# A nanobody against the helical face of a CoA-binding protein

The surface this nanobody covers is a pair of helices, with short stretches of adjoining loop, on a bacterial CoA-binding protein. One helix presents glutamates, while the other offers leucine, alanine and glutamine. All structures and effects described here come from computation, and none was measured in an experiment.

Target: MDSEGRIAIVGLSPKEHRDSHKVAKYLIEHGHDVVPVHPKATEILGRKCYPNLKSVEGPIEVVDVFLNPDRVTNVAEEAVEIGAKYFWLQLGVINDDAAELVRQAGLSVVMDRCIKIEHERISRGS

Starting nanobody: QVKLQQSGGGLVQPGGSLRLSCAASESFFNVVLAGWYRQAPGNQRELVATISSRGTTNYADSVKGRFTISRDNAKNTVYLQMNNLEPGDTAVYYCNLWERGEGGRYEQYWGQGTQVTVSS

The two are predicted to dock like this:
Amino acid sequence: MDSEGRIAIVGLSPKEHRDSHKVAKYLIEHGHDVVPVHPKATEILGRKCYPNLKSVEGPIEVVDVFLNPDRVTNVAEEAVEIGAKYFWLQLGVINDDAAELVRQAGLSVVMDRCIKIEHERISRGS
Amino acid sequence: QVKLQQSGGGLVQPGGSLRLSCAASESFFNVVLAGWYRQAPGNQRELVATISSRGTTNYADSVKGRFTISRDNAKNTVYLQMNNLEPGDTAVYYCNLWERGEGGRYEQYWGQGTQVTVSS
Repeated sequence: MDSEGRIAIVGLSPKEHRDSHKVAKYLIEHGHDVVPVHPKATEILGRKCYPNLKSVEGPIEVVDVFLNPDRVTNVAEEAVEIGAKYFWLQLGVINDDAAELVRQAGLSVVMDRCIKIEHERISRGS
Repeated sequence: QVKLQQSGGGLVQPGGSLRLSCAASESFFNVVLAGWYRQAPGNQRELVATISSRGTTNYADSVKGRFTISRDNAKNTVYLQMNNLEPGDTAVYYCNLWERGEGGRYEQYWGQGTQVTVSS
């Protein structure tokens, strides 16, 4: 997991107890540039929130998804179109068709894993 | 039901060029990803290049800088321009389309294959 590009978190909840919020906070605290994506919120964790990926200004390296699996397809297509390099489906987010599509389009795919847990594991093993 | 008709292959000397075409029987309106794959005898089919509905491309490392994928939505056709061909590019080339179907599912369509032979 490269720390240099922006991470768009799709389905980032403004509610502090939600896993997406905790993960976003963790990434921000560790120096990552997080871009919230949520259909209704205008700001989350002090950052401008965009209603969808296509409206995000500037390059996105990682698309990190906290959505119901049956809502992943549209986000996958948007991730391809904006030229993201990584497509990360969080724990419980499983969509094999979307994962195969983005992999064939050249993105690296992680599915059914938590980016925070993986970041902690790598940091401790170094 | 989408049918794909490929054309443009053949025999060429090293350093030569060929352009492959893949024409669809129906509109590209719902095609979210189009691509080219190749398979040499005894090998697995491998990705060569893909292009998204808005033109975002991806290339296998072995063909970067030599091949260019493009699509012409008005003609429902995907092209692969192959320059500076090498003997290692010899394979049957297949086009592939990913079409958005009902219920958020995808349907894939494959062309019949076009032989490309690079021989000194």

Numbering is sequential along each chain, with no antibody scheme applied. At the start, the binder's CDR2 gathers around target E81, CDR1 lies against target E77 and L101, and CDR3 reaches across both helices. Each mutant is built on the incumbent, the best design so far, and compared with it. Swaps always refer to the binder.

## CDR2 and CDR1 along the helices

The first mutant, S52→R in CDR2, is predicted to bind far worse. The serine hydrogen bonds to target E81, whereas the arginine version yields no reliable model of the complex. Arginine can pair with glutamate, but it probably lacks room where a short hydroxyl already reaches.

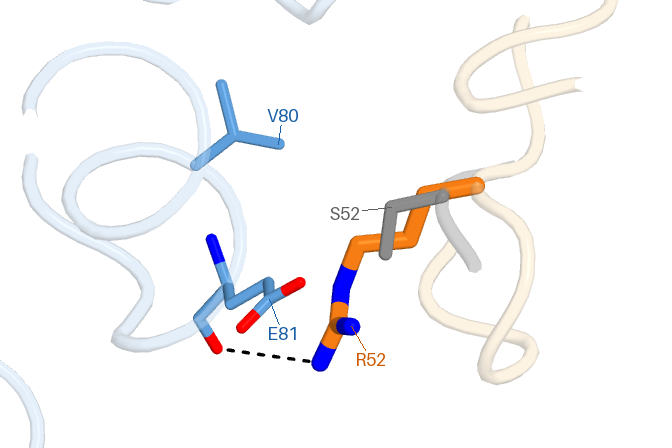
S52→R beside target V80 and E81, with the old side chain gray, the new one orange and target residues blue. The close-ups each come from a single predicted structure, whose polar contacts are dashed; the text goes by what most predictions agree on, which may be fewer bonds.

Combining V32→Y and L33→D in CDR1 with N96→H in CDR3 is expected to reduce affinity sharply. In the incumbent, V32 rests against target E77, L33 covers target L101, Q104 and A105, and N96 grazes target Q104. The mutant cannot be placed with confidence. Putting a charge against a largely nonpolar patch makes L33→D a suspect, though the swaps are not separated.

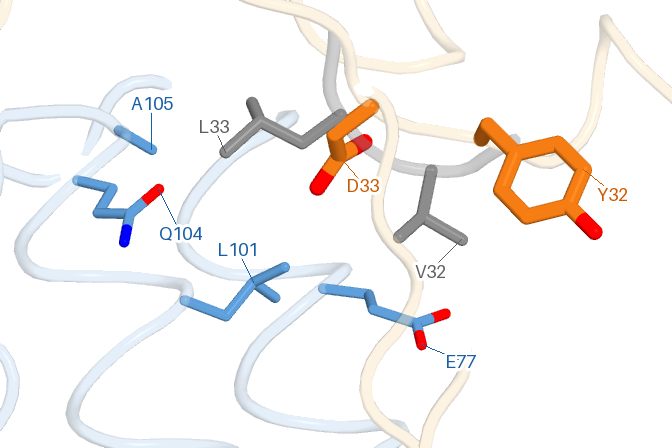
L33→D and V32→Y, laid onto the incumbent's pose, with target E77, L101, Q104 and A105.

T56→V in CDR2 is predicted to strengthen binding. Threonine hydrogen bonds to the backbone of target E81, and valine, similar in shape but nonpolar, leans against that residue instead. Binder Y106 also gains a hydrogen bond to the backbone of target T73. Close nonpolar contact may be worth more here than a polar bond that competes with water. This mutant becomes the incumbent.

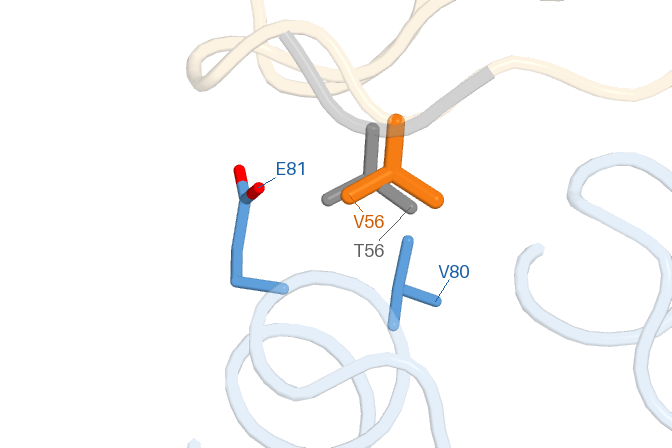
T56→V next to target V80 and E81.

## The flanks of the interface

A mutant with N58→E in CDR2 plus G104→N and Y106→H in CDR3 is far inferior by the score. Beforehand, N58 hydrogen bonds to the backbone of target Q104 and touches target A105 and G106. Binder G104 brushes target T73, while Y106 lies across target T73, E77 and L101 and hydrogen bonds to T73 and E77. No dependable pose remains, and with both flanks altered the loss cannot be assigned to one swap.

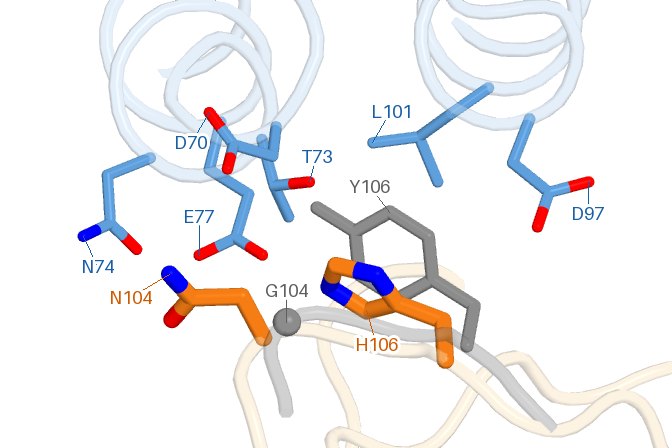
Y106→H and G104→N, laid onto the incumbent's pose, near target D70, T73, E77, D97 and L101.

Together, T50→N and V56→L in CDR2 and R100→G in CDR3 are predicted to be very harmful. They replace a threonine that bonds to the backbone of target Q104, the valine against target E81, and an arginine that forms a salt bridge with target E77. Glycine cannot supply that bridge, but the modelled complex is too uncertain to show what else goes wrong.

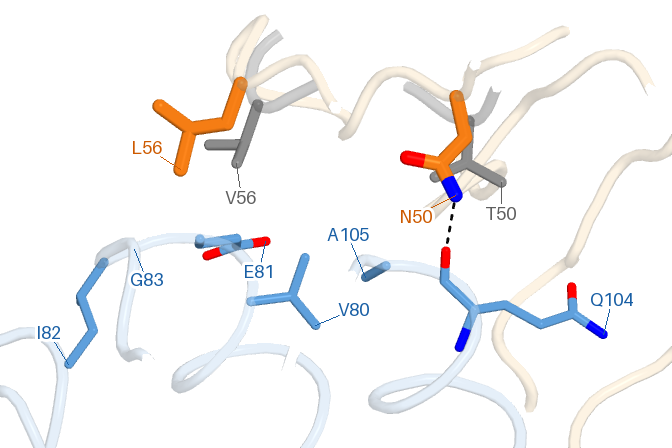
V56→L and T50→N with target V80, E81, Q104 and A105.

V56→N alone is predicted to bind worse. Asparagine gives up valine's snug contact with target E81 and hydrogen bonds to the backbone of target V80 and E81. As with the original threonine, backbone bonds seem a poor substitute for nonpolar contact at this position.

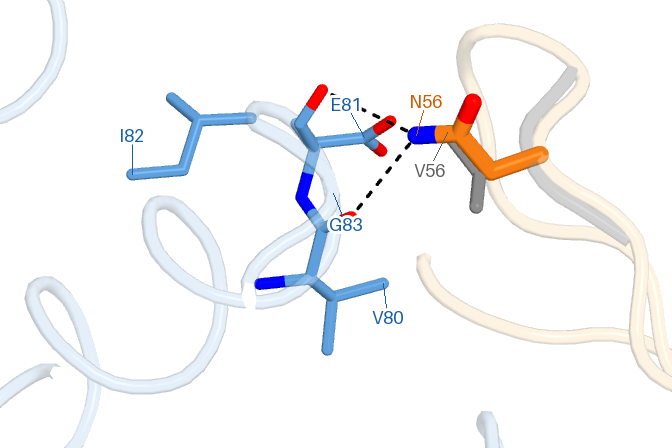
V56→N beside target V80, E81, I82 and G83.

The combination of R54→G, N58→G and Y106→H is expected to reduce affinity. G54 keeps the backbone hydrogen bond to target E81 but loses arginine's side-chain contact. G58 has no lasting contact, and binder T50 loses its bond to the backbone of target Q104. H106 bonds to target E77 and D97 but no longer reaches target T73 or L101. Thinner coverage around target L101 and Q104 is a plausible cause, although no swap is isolated.

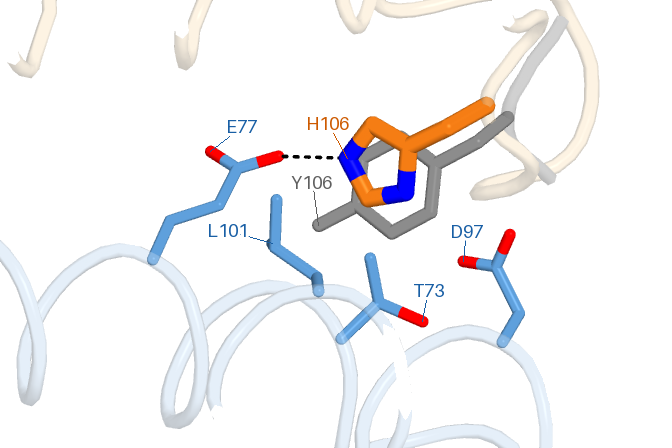
Y106→H among target T73, E77, D97 and L101.

## The loops facing the acidic helix

By the score, R100→A in CDR3 is inferior. The salt bridge to target E77 shrinks to a glancing contact, and binder L33 loses touch with target L101. The long, positive side chain appears to complement the glutamate and may also steady the neighboring contacts.

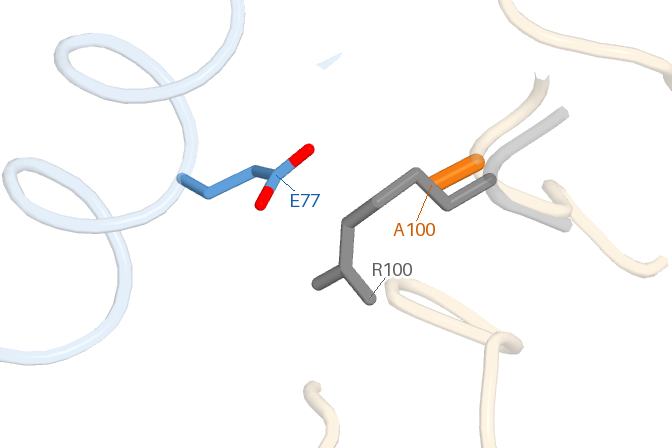
R100→A opposite target E77.

S53→K and R54→G in CDR2, together with G104→H in CDR3, are expected to enhance affinity. Positions 53 and 54 keep their backbone hydrogen bonds to target E81, although their side-chain contacts with it disappear. Where glycine only brushed target T73, H104 lies against target D70, bonds to its backbone, and uses its own backbone to bond to T73. Binder R100 gains contact with target T73, while Y106 loses its bond to that residue's backbone.

The new CDR3 contacts could explain the gain, but the credit belongs to the set. All three swaps are carried into the new incumbent.

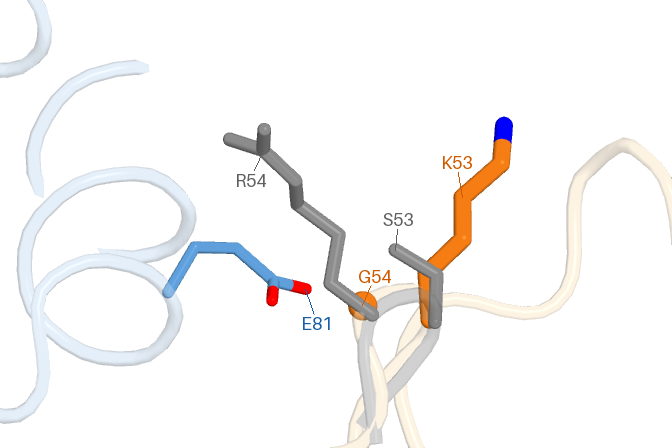
R54→G and S53→K around target E81.

For Y106→F, predicted binding is about the same, so tyrosine stays. Removing the hydroxyl costs the interaction with target E77, but the ring still covers target T73, D97 and L101 and now meets target A98. Binder W98 gains contact and a hydrogen bond with target Q104, while H104 loses its backbone bond to target T73. The ring appears to matter more than its hydroxyl.

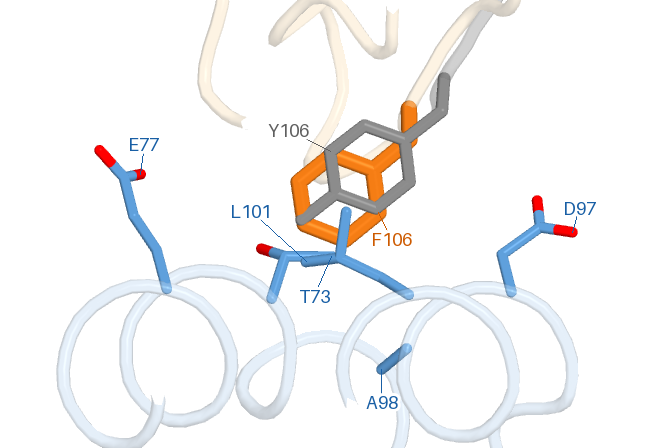
Y106→F with target T73, E77, D97, A98 and L101.

H104→K is predicted to be harmless, with no gain either, and histidine is retained. Histidine's bonds to target D70 and T73 give way to light contact with target D70, T73 and N74. Losing them costs little, which cautions against crediting the histidine side chain for the earlier improvement.

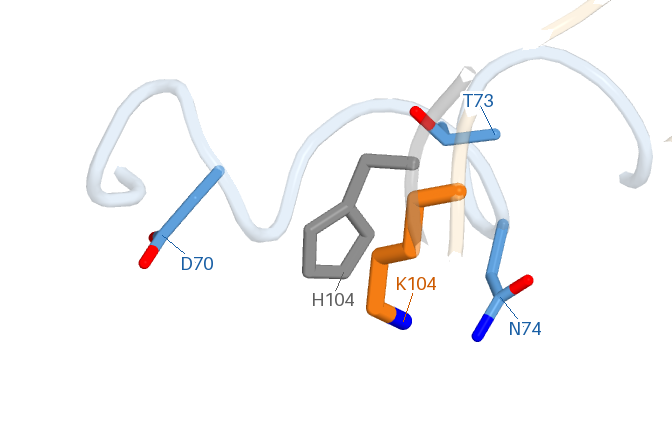
H104→K near target D70, T73 and N74.

The small swap S52→A is predicted to weaken binding greatly. Alanine cannot hydrogen bond to target E81 and only skims target V80. Binder K53 also loses its backbone bond to E81, and V56 its contact there. Since both arginine and alanine fare badly, this position seems to need a small hydrogen bond donor that holds CDR2 against the glutamate.

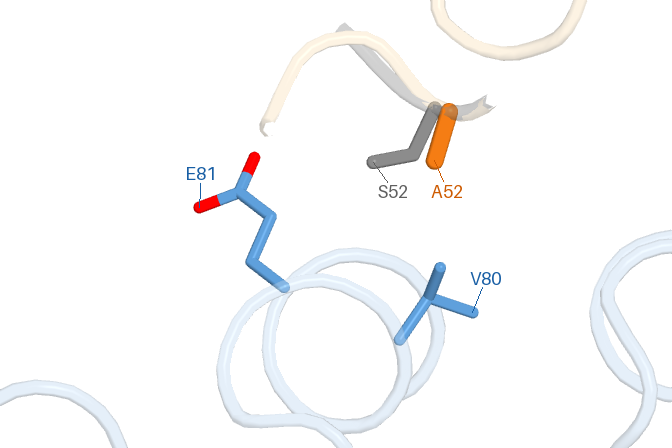
S52→A beside target V80 and E81.

## Around target L101 and the CDR2 rim

With L33→G, the nanobody is predicted to bind much worse. Leucine fills the space against target L101, Q104 and A105, and without it no trustworthy pose emerges. Glycine probably leaves a gap and loosens CDR1. The result also fits the suspicion about aspartate here, since neither residue supplies nonpolar bulk.

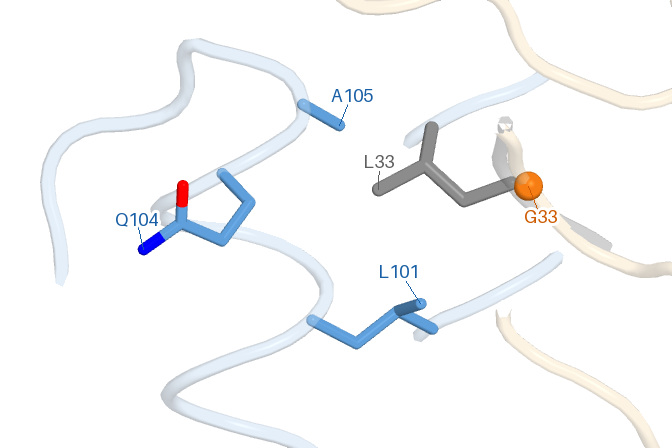
L33→G, laid onto the incumbent's pose, facing target L101, Q104 and A105.

Y106→D is expected to reduce affinity severely. The tyrosine spans target T73, E77, D97 and L101, while the aspartate mutant has no convincing placement. The likely trouble is twofold: the ring's broad surface is gone, and a negative charge would sit between target E77 and D97.

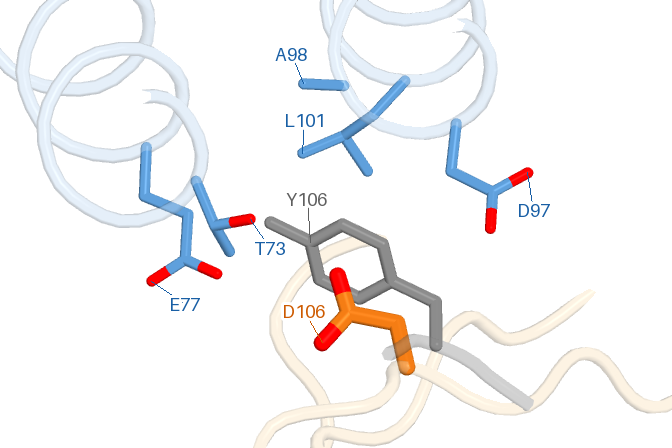
Y106→D, laid onto the incumbent's pose, with target T73, E77, D97, A98 and L101.

Back in CDR2, V56→R leaves the score essentially unchanged, and valine stays. Arginine keeps the contact with target E81, extends to target G83, and hydrogen bonds to the backbone of target E81 and I82. Its hydrocarbon stem may stand in for valine in a way that threonine and asparagine cannot. The added bonds bring no evident benefit.

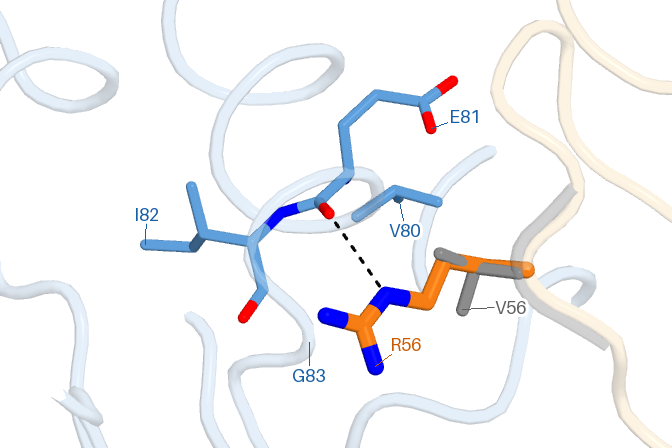
V56→R along target V80, E81, I82 and G83.

Y106→W is predicted to bind better. Tryptophan keeps tyrosine's contacts, including a hydrogen bond to target E77, and adds target A76 and A98. Binder W98 also gains contact with target D97 and Q104, hydrogen bonding to the latter. The larger ring system likely fills the groove between the helices more completely while still offering a donor. This mutant takes over as the incumbent.

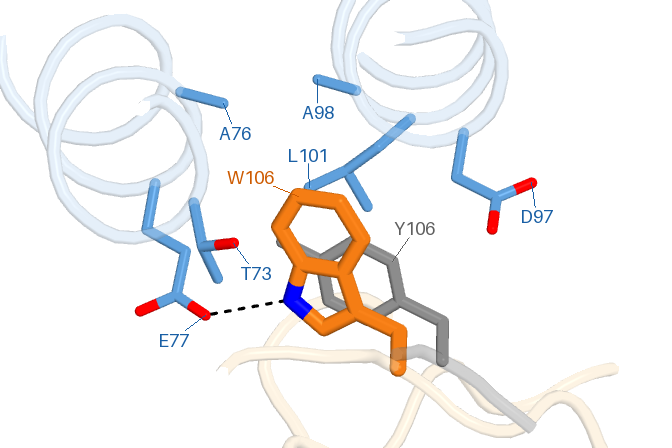
Y106→W among target T73, A76, E77, D97, A98 and L101.

The CDR3 swap W98→D is predicted to be strongly harmful. This tryptophan stretches over target D97, E100, L101 and Q104 and hydrogen bonds to Q104. With aspartate, the complex cannot be modelled reliably. Lost cover over the leucine and repulsion from the nearby acids are both plausible reasons.

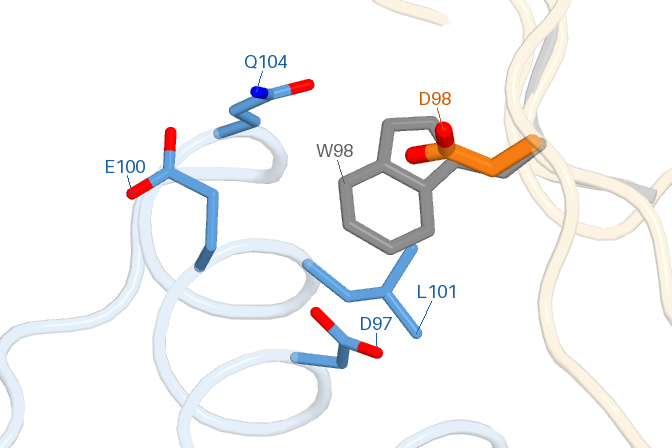
W98→D, laid onto the incumbent's pose, against target D97, E100, L101 and Q104.

## The interface as a whole

The best design carries S53→K, R54→G, T56→V, G104→H and Y106→W. It is predicted to bind far better than the starting nanobody, and its interface is modelled with confidence.

Final nanobody: QVKLQQSGGGLVQPGGSLRLSCAASESFFNVVLAGWYRQAPGNQRELVATISKGGVTNYADSVKGRFTISRDNAKNTVYLQMNNLEPGDTAVYYCNLWERGEGHRWEQYWGQGTQVTVSS

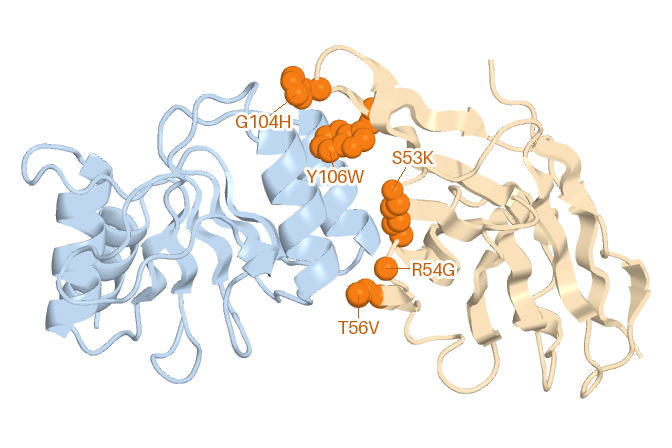
The whole final complex, with the target pale blue, the binder pale orange and the side chains that differ from the start as orange spheres.

The predictions favor broad nonpolar cover around target L101, supplied by leucine at binder position 33 and large aromatic rings at 98 and 106. At 106, tryptophan does best, with tyrosine and phenylalanine about equal behind it.

On the acidic helix, they favor a small hydroxyl at binder position 52 for target E81 and an arginine at 100 for target E77. Position 56 prefers a side chain that can lie against E81, such as valine or arginine. Binder positions 53 and 54 can hold E81 through their backbones, and 104 accepts histidine or lysine. Binder Y37, T50 and N58 bond to target Q104 in the final model, but none was tested alone.

The changes to avoid, by these predictions, are acidic residues at binder positions 98 and 106, loss of nonpolar bulk at 33, removal of the arginine at 100, short polar side chains at 56, and either enlarging serine 52 to arginine or taking away its hydroxyl.